Client: My target is a head decoration protein from Alphaproteobacteria. Where does my 78-residue minibinder sit on it?

The target sequence is: MAQRSRYTPSGRAQASRRADARGKLPVNSVAPAITGTATEGETLSLSTGTWSNTPDAYARIWKRDGVVISGATGATYVLTENDVGAVISGSVKATNLGVSAVANSNVTDEVAAAE

The starting binder is: GSYVIAFIRVSADKFADLDLALMDFLATIGVLLLIREEEGDYTDIIILFRNSPAYQSQLTAILESFGAEYEFEVEDDQ

The two are predicted to dock like this:
Amino acid sequence: MAQRSRYTPSGRAQASRRADARGKLPVNSVAPAITGTATEGETLSLSTGTWSNTPDAYARIWKRDGVVISGATGATYVLTENDVGAVISGSVKATNLGVSAVANSNVTDEVAAAE
Amino acid sequence: GSYVIAFIRVSADKFADLDLALMDFLATIGVLLLIREEEGDYTDIIILFRNSPAYQSQLTAILESFGAEYEFEVEDDQ
Repeated sequence: MAQRSRYTPSGRAQASRRADARGKLPVNSVAPAITGTATEGETLSLSTGTWSNTPDAYARIWKRDGVVISGATGATYVLTENDVGAVISGSVKATNLGVSAVANSNVTDEVAAAE
Repeated sequence: GSYVIAFIRVSADKFADLDLALMDFLATIGVLLLIREEEGDYTDIIILFRNSPAYQSQLTAILESFGAEYEFEVEDDQ
């Protein structure tokens, strides 16, 4: 790969691009929320929360003790024995016309084992 | 404090995987602004975040794993 393969325009051009993007930026007014019972085998749901500027897309990740759970990108997550003793959290990225912001959810109680 | 603007270019076919890989990092550091622009065979990304040597190093590691081209600009708090 080339050492100077990208030329960055002047600060005024970049300032104008950032100003334009701020008008499109989704601003989170209600945080994403995880609901459901934190018990092995149960299904948790992660809401998008509420965002200004009418986002056209959302993306989700789920985390176990702050570490991304590989492959878990849906609106729901089924708790497994690997989650027992851990807390679950998530993040939502809201996008409007190529401009995005990200917000974190609440953190669950420690996941209990099934009886 | 000061801020960092990251100017990033990645192959368009690698953007989806990079986007997902960035999501945890961006949420964790409280990214201030993320801009995506499609440029033919490339996707350009601009990220604004609070200045920290740890954040720059972490972002660099992710970007290099996708072969992305990048440049950082540091701006004082205004």

Consultant: It covers a site formed by several strands, a helix and nearby loops. Nothing here has been assayed: the structures and all effects on binding are a model's predictions. Each variant is compared with the parent, the best design so far.

Client: What does E to R at position 71 do?

Consultant: E71, on the binder's fourth strand, hydrogen-bonds to target T8. The calculation favors the variant, which becomes the parent. R71 bonds to the backbone of target P9 instead, while binder I46 loses contact with target R17. Arginine's long reach and hydrogen-bond donors may suit this loop.

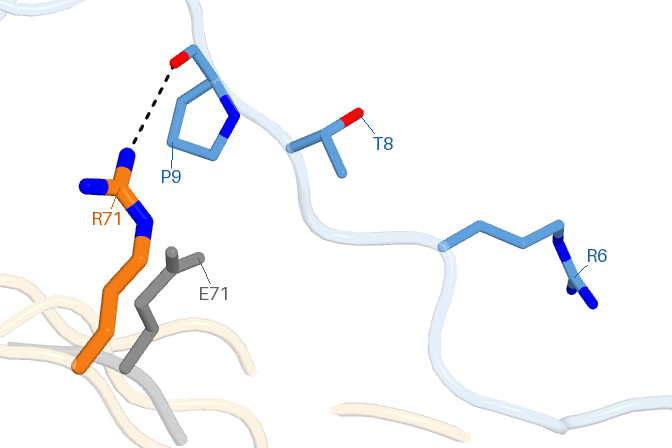
E to R at position 71 is shown with the old side chain gray, the new one orange, and target R6, T8 and P9 blue. The close-ups each come from a single predicted structure, whose polar contacts are dashed; the text goes by what most predictions agree on, which may be fewer bonds.

Client: And A to S at position 27?

Consultant: A27, on the binder's first helix, rests against target V102. The modelled interface improves, and serine is carried forward. S27 hydrogen-bonds to target K63 and S91 and makes a backbone hydrogen bond to N104, while binder V31 now meets target V102. The hydroxyl probably satisfies polar neighbors while adding little bulk.

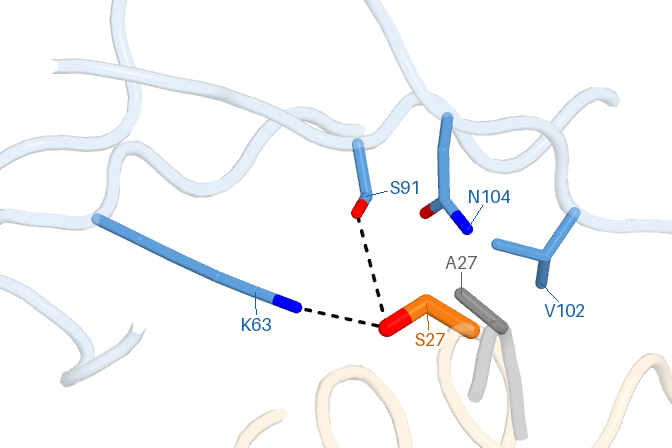
A to S at position 27 appears with target K63, S91, V102 and N104.

Client: What about S to D at position 27?

Consultant: S27 has those bonds to target K63, S91 and N104. This variant is expected to be a much weaker binder, so serine stays. No reliable bound arrangement emerges. Despite the nearby lysine, a carboxylate may be too large or too costly to bury.

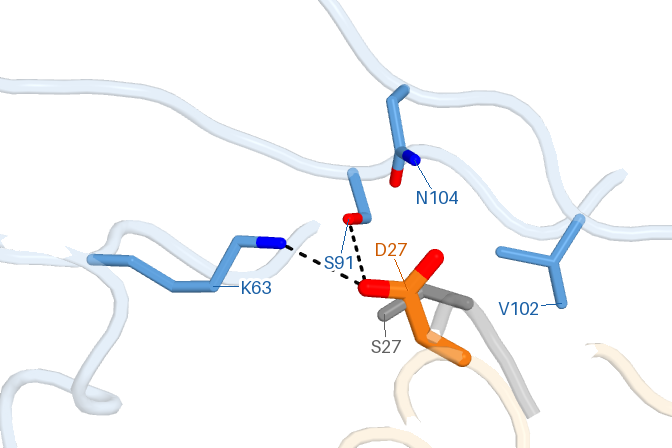
S to D at position 27 is drawn beside target K63, S91, V102 and N104.

Client: How does L to F at position 32 fare?

Consultant: L32, on the binder's second strand, only grazes target L25. The prediction hardly moves, and the parent stands. F32 merely brushes target S100 and A101, so the ring apparently finds little to grip.

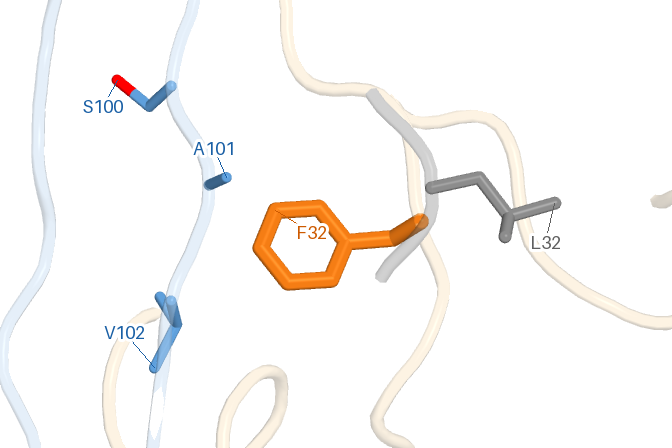
L to F at position 32 is shown near target S100, A101 and V102.

Client: What happens with M to Q at position 23?

Consultant: M23, on the binder's first helix, lies across target A59, R60, I61, S91, V92 and K93. The modelled interface deteriorates, so glutamine is dropped. Q23 hydrogen-bonds to target S91 and the backbones of A59 and S91, and contacts I61, K93 and V102. Elsewhere, binder L33 and I35 lose target R18, and binder R71 loses target P9. The new bonds may not repay the cost of stripping water from an amide.

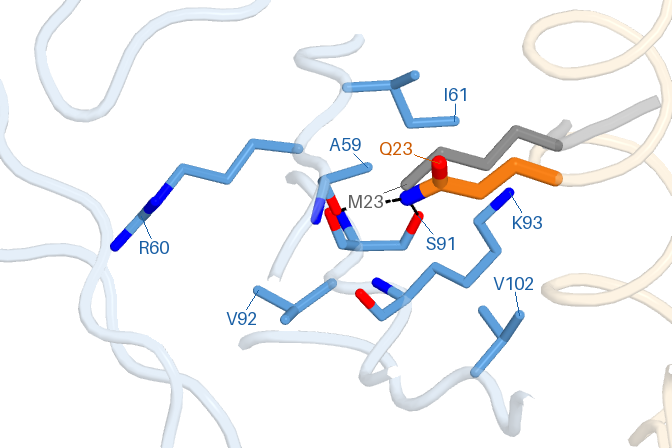
M to Q at position 23 appears among target A59, I61, S91 and K93.

Client: And M to F at position 23?

Consultant: Methionine covers that same patch on the target's strands. The variant is expected to be a stronger binder and becomes the parent. F23 keeps methionine's partners and adds target V102. A broad, rigid, nonpolar ring probably covers this surface more fully.

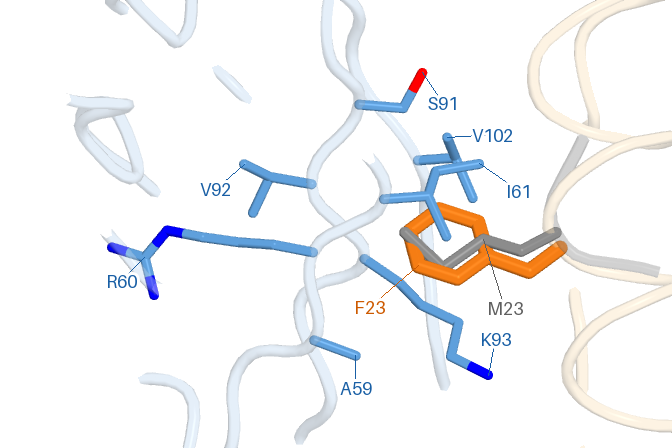
M to F at position 23 is drawn with target A59, I61, K93 and V102.

Client: Does E to Q at position 75 matter?

Consultant: E75, on the binder's fourth strand, has only glancing contact with target R18 in this parent. The calculation is about indifferent, so glutamate remains. Q75 is similarly peripheral, suggesting the charge contributes little.

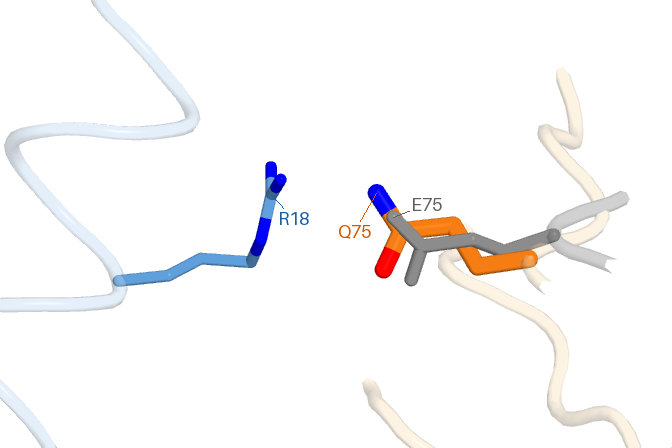
E to Q at position 75 is shown beside target R18.

Client: What of L to G at position 32?

Consultant: Binder L32 still just skims target L25. Predicted binding is about the same, and leucine stays. G32 scarcely reaches target S100 and A101; binder L26 gains contact with target V102, while binder L34 stops packing against target S100. With phenylalanine also tolerated, this side chain seems unimportant to the interface.

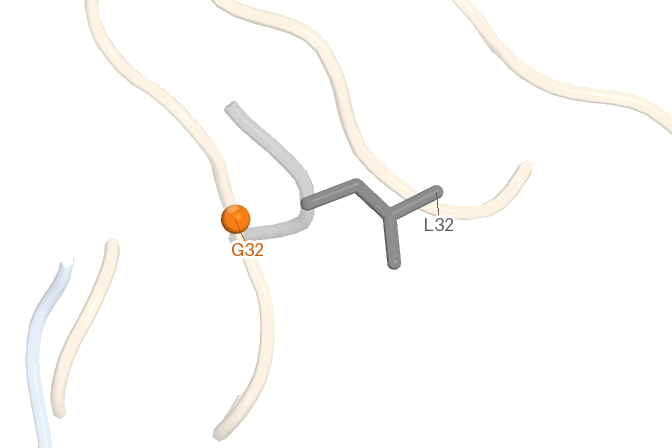
L to G at position 32 appears with no target residue close enough to draw.

Client: How about F to V at position 23?

Consultant: Binder F23 spans target A59 to I61, S91 to K93, and V102. The substitution is strongly disfavored by the calculation and is not kept. V23 reaches only target I61 and K93. Being nonpolar seems insufficient when the side chain is this short.

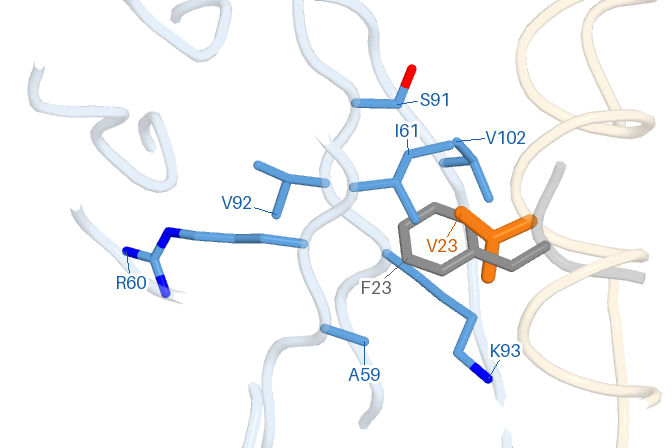
F to V at position 23 is drawn among target A59, I61, K93 and V102.

Client: What follows from R to Q at position 36?

Consultant: R36, on the binder's second strand, pairs backbone to backbone with target G98. The modelled interface is essentially unchanged, and arginine remains. Q36 makes the same hydrogen bond, which plausibly needs no particular side chain.

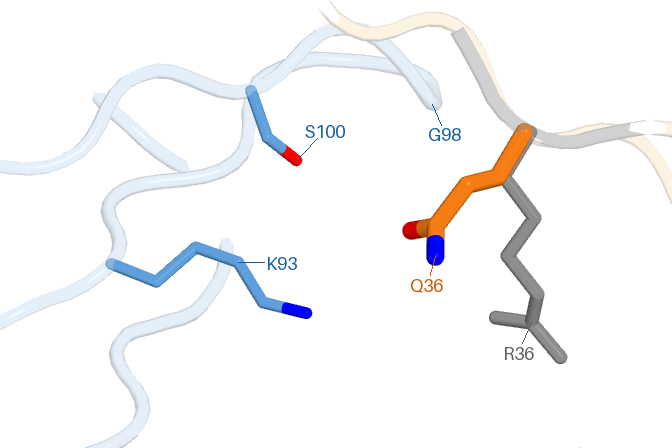
R to Q at position 36 is shown with target K93, G98 and S100.

Client: And R to W at position 9?

Consultant: R9, on the binder's first strand, lightly brushes target R4 and Y7. The variant is expected to be a weaker binder and is set aside. W9 lies against target R4 and R6, and binder D44 gains a salt bridge with R6. Those added contacts do not explain the decline.

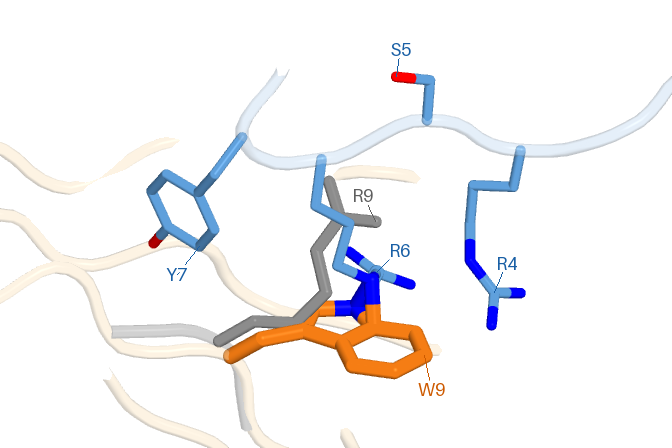
R to W at position 9 appears beside target R4, S5, R6 and Y7.

Client: What does S to H at position 27 do?

Consultant: In this parent, S27 hydrogen-bonds to target K63 and has its backbone bond to target N104. The modelled interface deteriorates sharply, so serine is retained. The binder cannot be placed with confidence. Since alanine and serine fit while aspartate and histidine do not, space is probably tight.

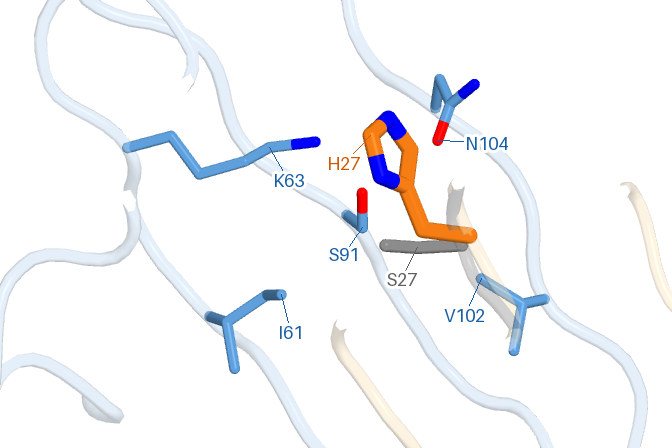
S to H at position 27 is drawn with target I61, K63, S91, V102 and N104.

Client: How does L to M at position 33 compare?

Consultant: L33, on the binder's second strand, sits against target A21 and L25. The calculation finds little difference, leaving the parent in place. M33 keeps both and adds target R22 and V99. Methionine's greater flexibility may offset its wider reach.

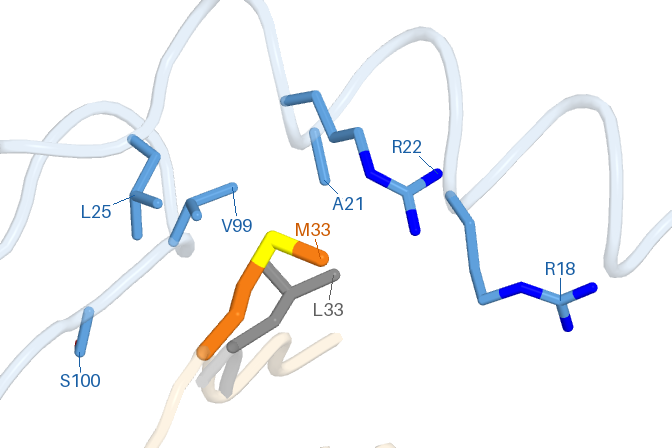
L to M at position 33 is shown among target A21, R22, L25 and V99.

Client: What about E to N at position 69?

Consultant: E69, on the binder's fourth strand, sits at the fringe of target R6 and Y7. Expected binding holds roughly level, and glutamate stays. N69 has no persistent target contact, but there was probably little to lose.

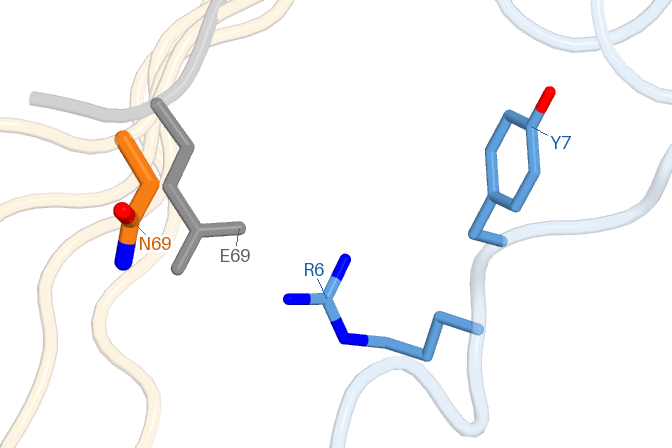
E to N at position 69 appears near target R6 and Y7.

Client: And F to S at position 23?

Consultant: Binder F23 covers the patch around target I61, V92 and V102. The calculation heavily disfavors serine, so phenylalanine remains. No dependable complex is predicted. A small polar residue presumably gives up both coverage and nonpolar packing.

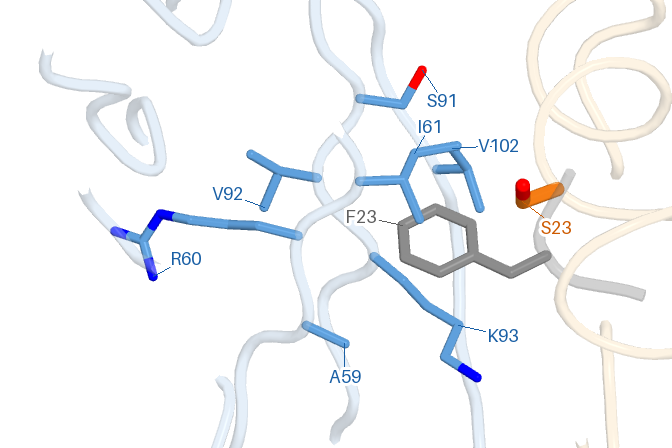
F to S at position 23 is drawn with target I61, V92, K93 and V102.

Client: What happens with L to I at position 34?

Consultant: L34, on the binder's second strand, rests on target S100 and pairs with its backbone. The modelled interface improves, and isoleucine is kept. I34 has the same contacts, while binder R9 gains a hydrogen bond to target S5 and binder Y42 settles against that serine. Beta-branched residues suit strands, so isoleucine may steady this one, though its own contacts do not explain the gain.

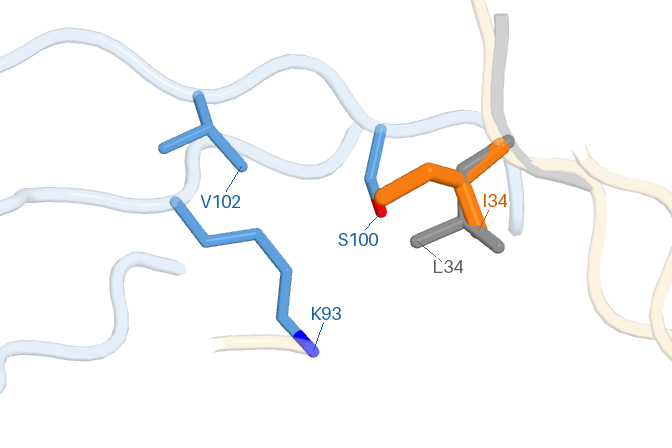
L to I at position 34 is shown beside target K93, S100 and V102.

Client: Which design comes out best overall?

Consultant: The one combining E to R at position 71, A to S at position 27, M to F at position 23 and L to I at position 34. It is expected to be a far stronger binder than the starting design, and its interface is confidently predicted.

Its sequence is: GSYVIAFIRVSADKFADLDLALFDFLSTIGVLLIIREEEGDYTDIIILFRNSPAYQSQLTAILESFGAEYRFEVEDDQ

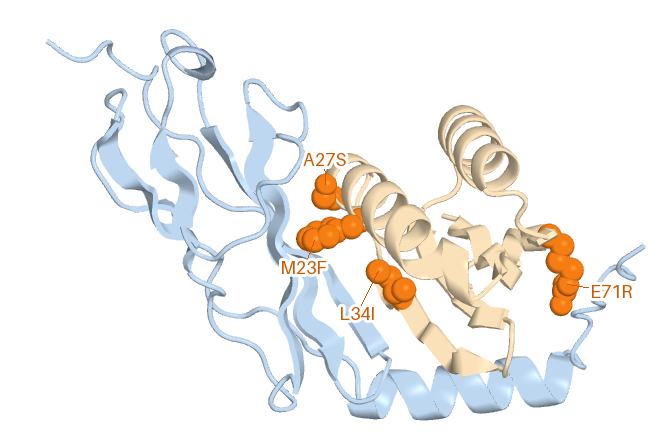
The whole complex shows the target pale blue, the binder pale orange, and side chains that differ from the start as orange spheres.

Client: So what does this target want from a binder?

Consultant: On the binder's first helix, the predictions favor a large nonpolar side chain at 23, phenylalanine being the best tried, and a small one at 27, preferably serine bonding to target K63. On the second strand, they favor isoleucine at 34, with the backbones of 34 and 36 pairing with target S100 and G98.

The modelled interface also has binder I5, L33 and I35 against the target's helix, and salt bridges from binder D19, D24 and E37 to target K93, K63 and R17 respectively; of these positions, only 33 is varied. Arginine is preferred over glutamate at binder position 71, while 32, 33, 36, 69 and 75 tolerate the substitutions tried. The predictions argue against short or polar residues at 23, aspartate or histidine at 27, and tryptophan at 9.